# Varying a nanobody against bacterial ribonuclease HII

The starting design was a nanobody directed at bacterial ribonuclease HII, an enzyme that cleaves RNA in RNA–DNA hybrids. Every structure and change in binding described here was predicted, and none was measured.

Target sequence: MKKIIDIHEKLLYENELKEQGYKLIAGVDEVGRGPLAGPVVCAAVVMPLDDKLLIDGVDDSKKVSEKKRKILAEEIKKRAVSYKICQVEADEIDELNILNATIKCMQEAVKGLEHCDSVIVDAVKTEFCVPSLSVIKGDAKSYNVGAASIIAKVYRDTLMENYALEYPEYGFEKHKGYGTKAHIDAIKKYGPCPIHRKTFIKNFV

Starting nanobody, numbered sequentially along its chain: QLQLVESGGGLVQAGGSMRLSCAASRNVDLRPMGWHRQAPGKQRELVAKIRDTITSYADSVKGRFTISRDNTKNTVYLQMNSLKVEDTAVYYCAAVLSDDKDLYWGQGTQVTVSS

A model of the two together, with the target as the first chain:
Amino acid sequence: MKKIIDIHEKLLYENELKEQGYKLIAGVDEVGRGPLAGPVVCAAVVMPLDDKLLIDGVDDSKKVSEKKRKILAEEIKKRAVSYKICQVEADEIDELNILNATIKCMQEAVKGLEHCDSVIVDAVKTEFCVPSLSVIKGDAKSYNVGAASIIAKVYRDTLMENYALEYPEYGFEKHKGYGTKAHIDAIKKYGPCPIHRKTFIKNFV
Amino acid sequence: QLQLVESGGGLVQAGGSMRLSCAASRNVDLRPMGWHRQAPGKQRELVAKIRDTITSYADSVKGRFTISRDNTKNTVYLQMNSLKVEDTAVYYCAAVLSDDKDLYWGQGTQVTVSS
Repeated sequence: MKKIIDIHEKLLYENELKEQGYKLIAGVDEVGRGPLAGPVVCAAVVMPLDDKLLIDGVDDSKKVSEKKRKILAEEIKKRAVSYKICQVEADEIDELNILNATIKCMQEAVKGLEHCDSVIVDAVKTEFCVPSLSVIKGDAKSYNVGAASIIAKVYRDTLMENYALEYPEYGFEKHKGYGTKAHIDAIKKYGPCPIHRKTFIKNFV
Repeated sequence: QLQLVESGGGLVQAGGSMRLSCAASRNVDLRPMGWHRQAPGKQRELVAKIRDTITSYADSVKGRFTISRDNTKNTVYLQMNSLKVEDTAVYYCAAVLSDDKDLYWGQGTQVTVSS
């Protein structure tokens, strides 16, 4: 398939780091910077890079159906050399701001990996406990960052579905905490719940 | 469409035990499910939830209530021990089916704890 050729093109940054002597390269990405509710979630993942172990369809998570994304997330976690998922809750997002909360989340995820000697991160420029490479649109350009984006997305979506049981008034099962009209209307009608990011919603309430 | 039917409620004396059941009309294997309750004059509150094998409880019921499921019967249970008068409420079963992106509710079952 044409995407098999594309997956090798997604190893460019991984191969550059291998040429510099790095062997355990993590991809790092986040999900949930924009929502009005729930945590920001970050994943760090070290994928095996042998051709026989590459997972077809690890690509821009936005192009993959929800059902296929769940299947890919399980395959990624099964094949990963190491992975870590971290989150920063709404109240800490309010204290740190979303940029610093995201940076903290990414740094914690990398620190929690068992074996990692370098990092490829999507767009964010910050220091990690190992050398790092910041790549604009890294989820589309790097296999490891794409894998991280998929497992982070599935993890956060599942968290928000579980929160729909706890706070059923807001529609978290549908919008995953994002600022849809239905979500904003619910905030105005019922007030915020404990997982709402107060600094994000102050203009609505 | 998913239908949830609660049963097992009724009158019980303080200190007693009771088990609620919530039968689902179709397979809900490993989906997030839970129990809420609404006491007279109070807001509906989460009591317990289960996702896969992971359980969570409100502080007011920890150690006294146990949520479980039987996937062969598409049924979730709430075992309530050491019941208190303040546990008196209508108990509602809820489920989230991610494929449907919907939250479903049962009709509720009354639990009355007498002193």

The nanobody sat against a mostly helical surface. Its P32 in CDR1 and V96 in CDR3 rested on target L165, whose backbone formed a hydrogen bond with framework H36. In CDR2, K49 made a salt bridge with target E166 and R51 lay against target T158. Binder L103 and W105 covered target P168, while CDR3 residues S98 and D102 made a hydrogen bond to target K70 and a salt bridge with target K174, respectively.

Each mutant was compared with the parent sequence, meaning the best design up to that point.

## V96L/K101S

V96L/K101S was predicted to be neutral, so the parent sequence stayed. The longer L96 kept target E161 but traded target L165 for E173. S101 still lay against target K174 without the backbone hydrogen bond. Elsewhere, binder R31 gained a salt bridge with target E161 and binder S98 lost its hydrogen bond, so gains and losses may have cancelled.

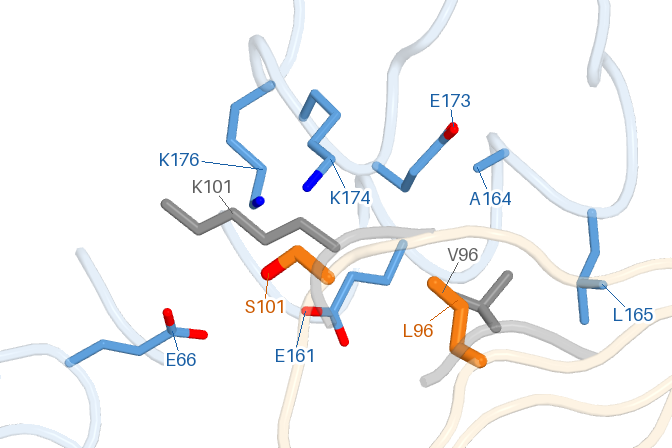
V96L/K101S near target E161, L165, E173 and K174, with old side chains gray, new ones orange and target residues blue. Here and below, any dashes link polar atoms that lie close in one sampled model; the text goes by what most predictions agree on, which may be fewer bonds.

## M33F/G34D

M33F/G34D was predicted to bind far worse. Both original CDR1 residues only grazed target L165, and the mutant could not be placed reliably. An aspartate beside that leucine may have been hard to accommodate, although the bulkier phenylalanine could also have contributed.

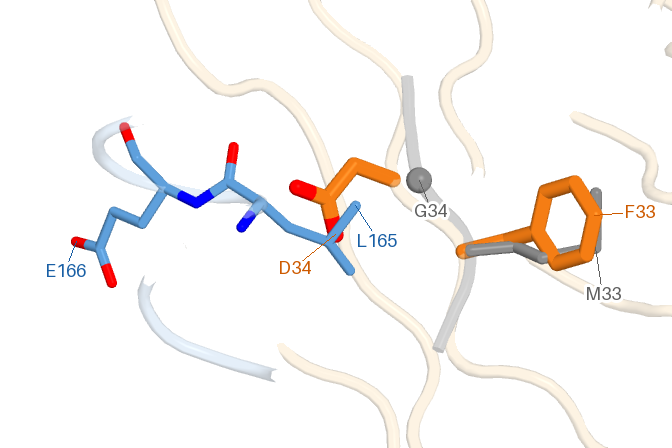
M33F/G34D laid onto the parent's pose, beside target L165 and E166.

## P32N/V96Q

P32N/V96Q was computed to be strongly unfavorable. The proline and valine had both packed against target L165, and no dependable binding mode emerged without them. Polar amides probably made poor partners for this hydrophobic side chain.

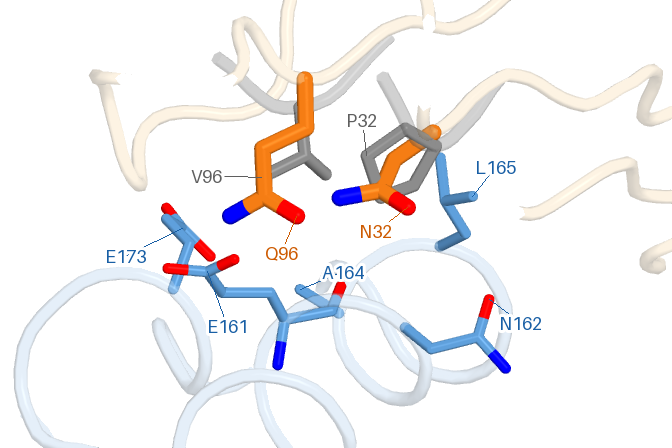
P32N/V96Q overlaid on the parent's pose, with target E161, N162 and L165.

## K49T/S98R

K49T/S98R was predicted to impair binding severely. The mutant's position on the target was uncertain. Threonine, short and uncharged, could not have reproduced the salt bridge to target E166, and arginine would have put a positive charge where serine had bonded to target K70. Either could account for the result.

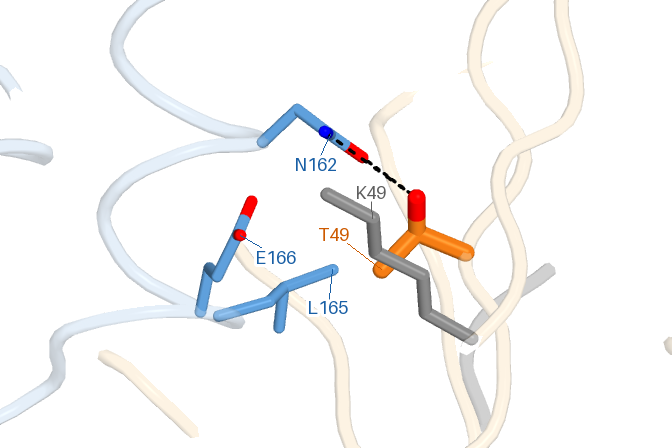
K49T with target N162, L165 and E166.

## G34R/D102E

G34R/D102E was predicted to be highly deleterious, and it yielded no trustworthy complex. Arginine added a long, charged side chain where glycine had skimmed target L165, while glutamate lengthened the acid that had paired with target K174. This mutant could not separate the two effects.

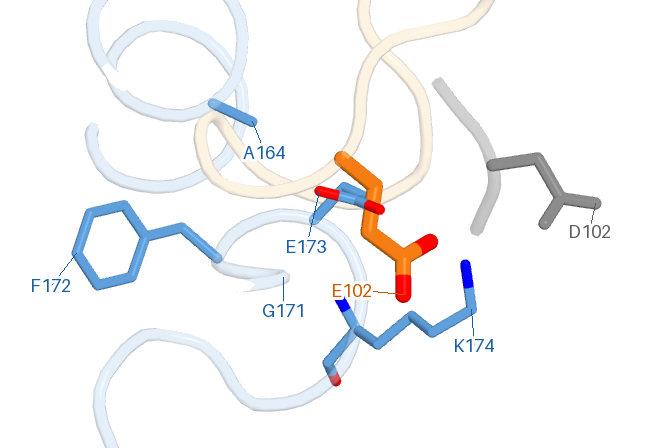
D102E superimposed on the parent's pose, near target E173 and K174.

## G34K

On its own, G34K was predicted to bind much worse. This mutation was enough to leave the nanobody without a well-defined placement. Because glycine has no side chain, a likely explanation is that the close approach to target L165 left little room for one, particularly a charged one.

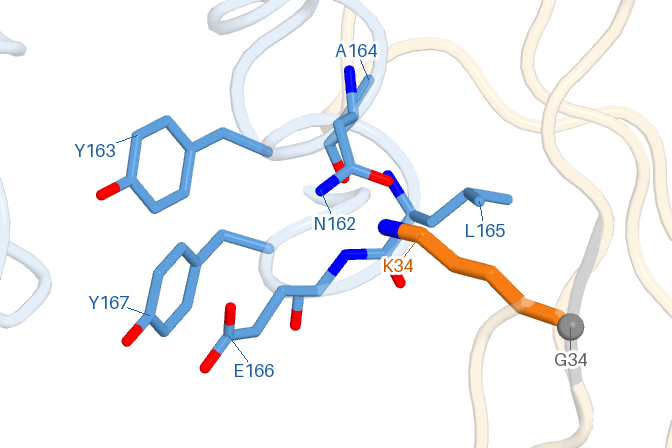
G34K laid onto the parent's pose, facing target A164, L165 and E166.

## K49N/A95M

For K49N/A95M, the computed change was strongly unfavorable. Asparagine removed the charge that had paired with target E166, and methionine enlarged a residue at the edge of target L165. With no reliable structure, lost charge pairing and crowding both remained plausible causes.

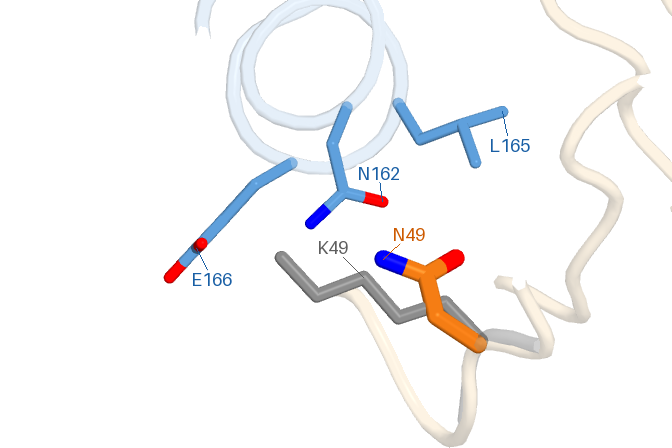
K49N overlaid on the parent's pose, with target N162, L165 and E166.

## R51Y

R51Y was predicted to improve binding, and it became the parent sequence. Arginine at this CDR2 position had packed against target T158, whereas tyrosine reached both T158 and N162, about a helical turn apart. Its broad, rigid ring probably covered these uncharged residues better than a flexible, charged chain did. Elsewhere, binder D102 now lay close to the similarly charged target E173.

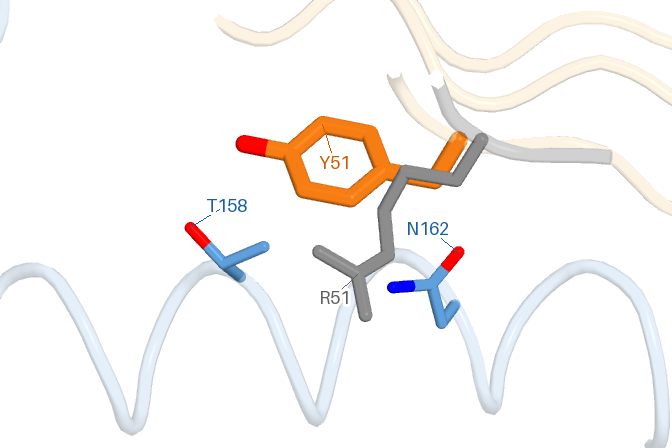
R51Y beside target T158 and N162.

## S98G/D102R

Added to R51Y, S98G/D102R was predicted to bind better and was carried forward. It nevertheless gave up the hydrogen bond to target K70, the salt bridge with target K174 and the backbone hydrogen bond of binder K101. G98 only brushed target E66 and E161, as R102 did target E173.

Removing an acid from beside target E173 may have relieved repulsion, and glycine may have let CDR3 settle more easily. Neither mutation could be credited separately.

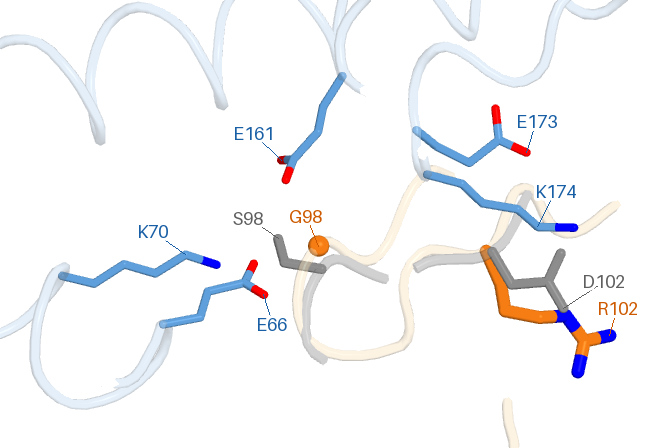
S98G/D102R with target E66, K70, E161, E173 and K174.

## M33L/G98N

M33L/G98N was predicted to be deleterious and was not kept. Like methionine, L33 scarcely met target L165. N98 added only a glancing contact with target K70, and binder D99 was no longer close to the like charge of target E66. These contacts did not explain the decline.

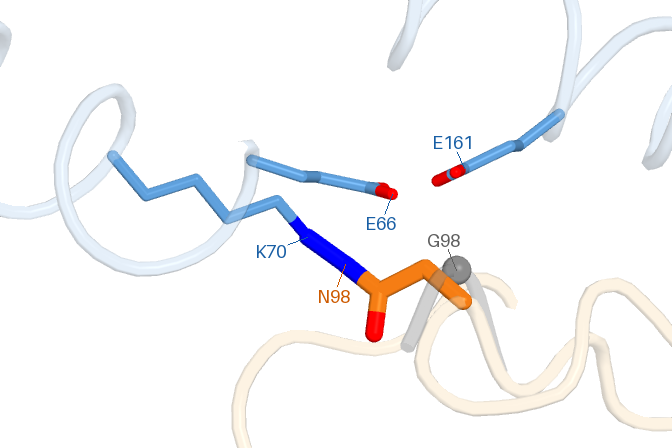
G98N near target E66, K70 and E161.

## D29E/R31D

D29E/R31D was computed to be favorable, and both mutations joined the parent sequence. Binder R31 had held a positive charge near target K70, whereas D31 had no persistent target contact. Position 29 had none before or after. Relief of repulsion was therefore a reasonable explanation, although a contribution from D29E could not be excluded.

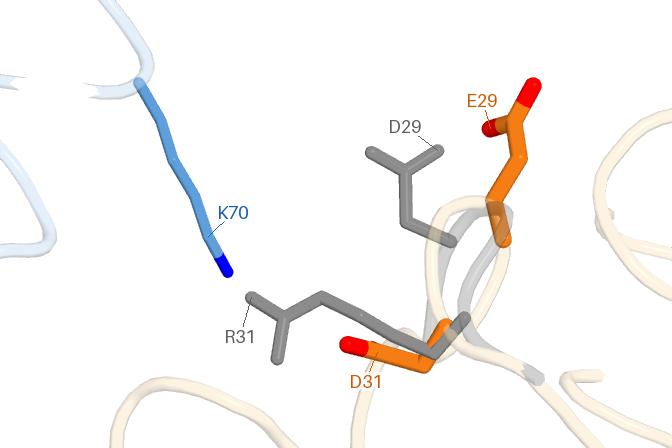
D29E/R31D with target K70.

## Y51R/V96L

Y51R/V96L was predicted to bind far worse. R51 replaced the tyrosine's packing with a salt bridge to target E161 and a hydrogen bond to target N162, while L96 again left target L165 for E173. Binder P32 lost its packing on target E161 and N162. Binder K101 moved from target K174 to a salt bridge with target E66, close to the like-charged target K70.

The new polar bonds apparently did not repay the lost packing. V96L had earlier been part of a neutral pair, which cast suspicion on Y51R without isolating it.

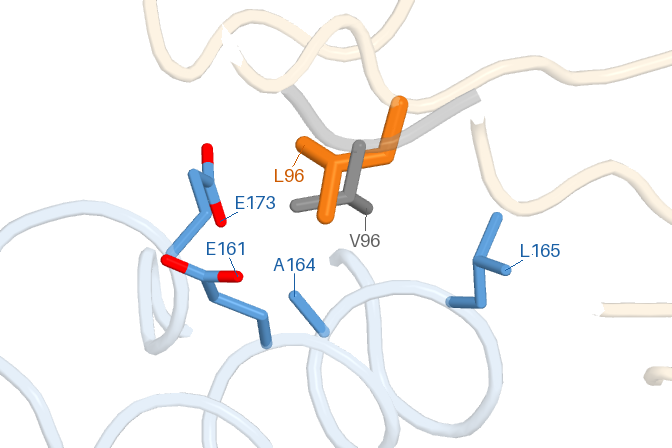
V96L among target E161, A164, L165 and E173.

## A95I/R102K

A95I/R102K was predicted to impair binding. I95 lost the alanine's faint contact with target L165, K102 remained at the fringe of target E173, and binder Y51 no longer packed against target N162. Since the charge at 102 was preserved, a change in shape at either position may have shifted the fit.

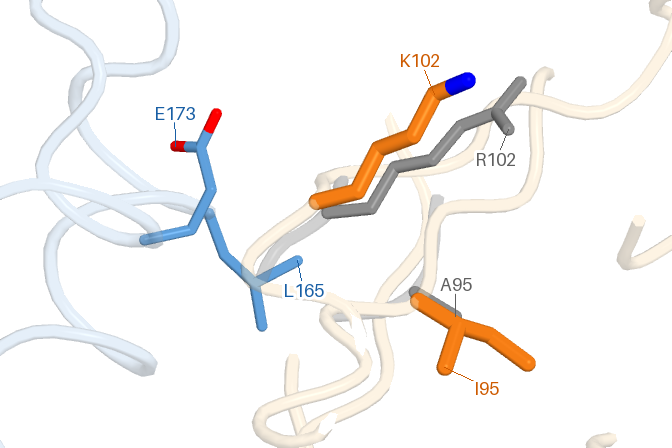
A95I/R102K with target L165 and E173.

## Y51R/R102E

The prediction for Y51R/R102E was much worse binding. R51 kept target T158 but lost N162. E102 formed a salt bridge with target K174, and binder K101 gained one with target E66, yet these did not compensate. Reduced packing at 51, the charge reversal at 102, or both may have been responsible.

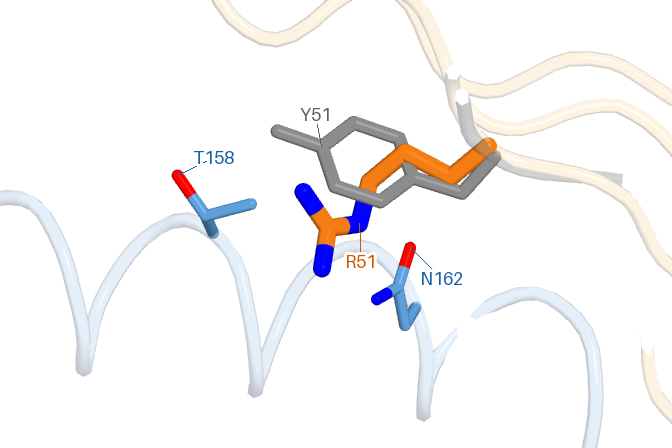
Y51R beside target T158 and N162.

## G34L/K101Q

G34L/K101Q was computed to be highly unfavorable, with no convincing arrangement of the complex. Glutamine replaced a lysine that had rested on target K174. Leucine at 34 might seem a good partner for target L165, but it fared like the charged replacements. That pattern suggested a lack of space, though K101Q may have shared the blame.

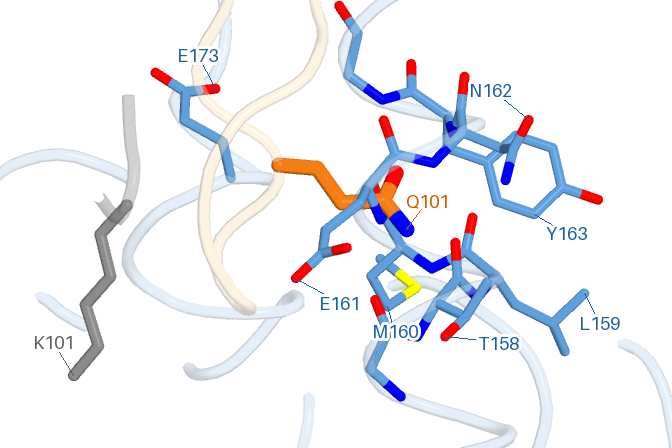
K101Q superimposed on the parent's pose, with target T158, E161, N162 and E173.

## R102E

By itself, R102E was predicted to impair binding severely. Arginine had made only a marginal contact with target E173, whereas glutamate formed a salt bridge with target K174, so the contacts alone would have suggested the opposite. One inference, consistent with the earlier mutants at 102, is that a negative charge suited the neighborhood of target E173 poorly, even with a lysine available for pairing.

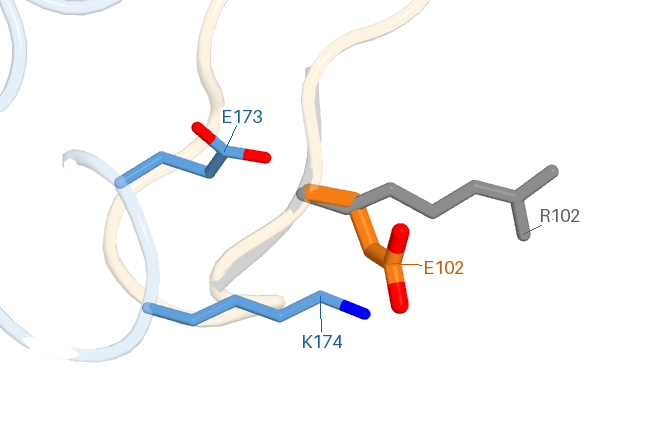
R102E with target E173 and K174.

## Y51Q/V96Y

Y51Q/V96Y was predicted to be strongly deleterious, and its placement was unresolved. Glutamine removed the ring that had covered target T158 and N162. Tyrosine at 96 may also have been too large for the space valine had occupied against target E161 and L165.

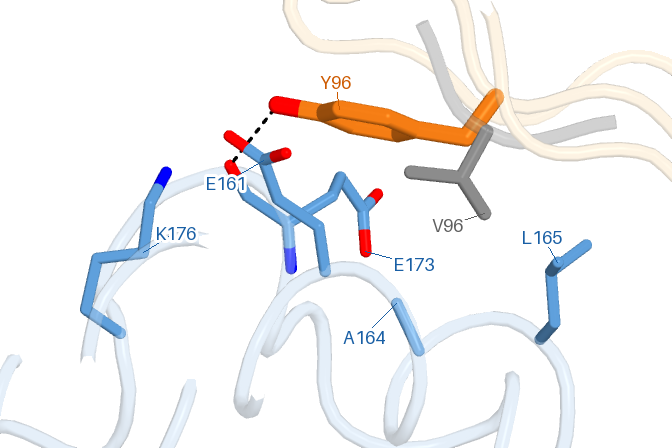
V96Y near target E161, A164, L165 and E173.

## P32T/G98Y

P32T/G98Y was predicted to bind far worse and gave no credible pose. In the parent sequence, P32 packed against target E161, N162 and L165, while G98 lightly touched target E66, K70 and E161. Losing the proline's rigid ring or crowding CDR3 with tyrosine could each have disturbed that fit.

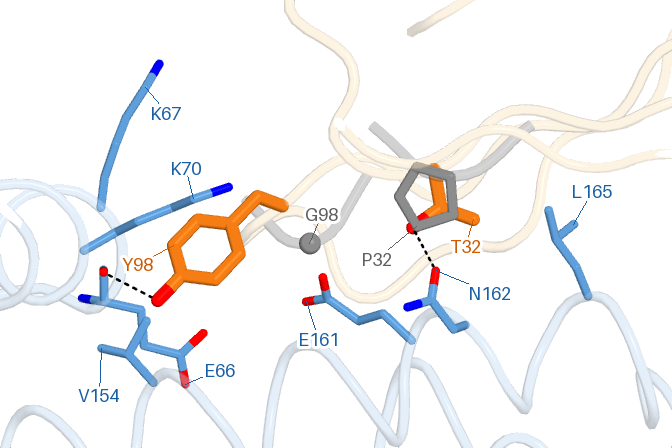
P32T/G98Y laid onto the parent's pose, with target E66, K70, E161, N162 and L165.

## The resulting design: D29E/R31D/R51Y/S98G/D102R

The best design in the series carried D29E/R31D/R51Y/S98G/D102R. It was predicted to bind far better than the starting nanobody, and its interface was modelled with confidence.

Final sequence: QLQLVESGGGLVQAGGSMRLSCAASRNVELDPMGWHRQAPGKQRELVAKIYDTITSYADSVKGRFTISRDNTKNTVYLQMNSLKVEDTAVYYCAAVLGDDKRLYWGQGTQVTVSS

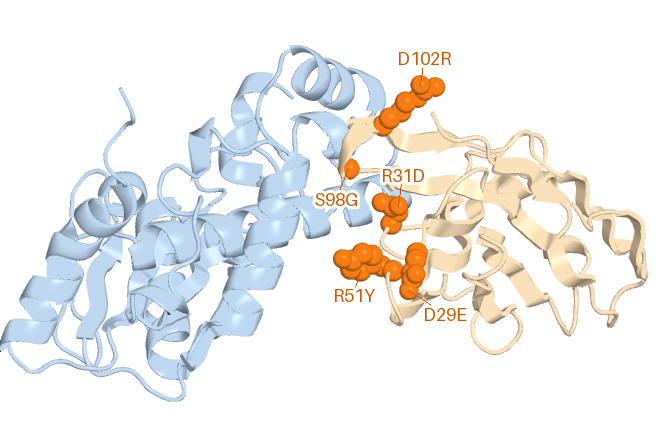
The whole final complex, with the target pale blue, the binder pale orange and side chains that differ from the start as orange spheres.

## What this target wants from a binder

The predictions favored a close fit around target L165, with compact, nonpolar P32 and V96 on the binder and glycine at 34. In CDR2, they favored lysine at 49 to pair with target E166 and an aromatic tyrosine at 51 to span target T158 and N162. Binder H36 on target L165, binder L46 on target E166, and binder L103 and W105 on target P168 also carried the modelled interface, though they were never varied.

At the binder's rim, the predictions preferred arginine to glutamate at 102. Glycine at 98 and the removal of the positive charge at 31, near target K70, each belonged to a favorable pair of mutations.

The designs they disfavored had a bulky or charged residue at binder position 34, a larger one at 95, polar replacements at 32 or 96, or no lysine at 49, although most of that evidence came from double mutants. An added salt bridge was a poor guide by itself: several mutants gained one and were still predicted to bind far worse.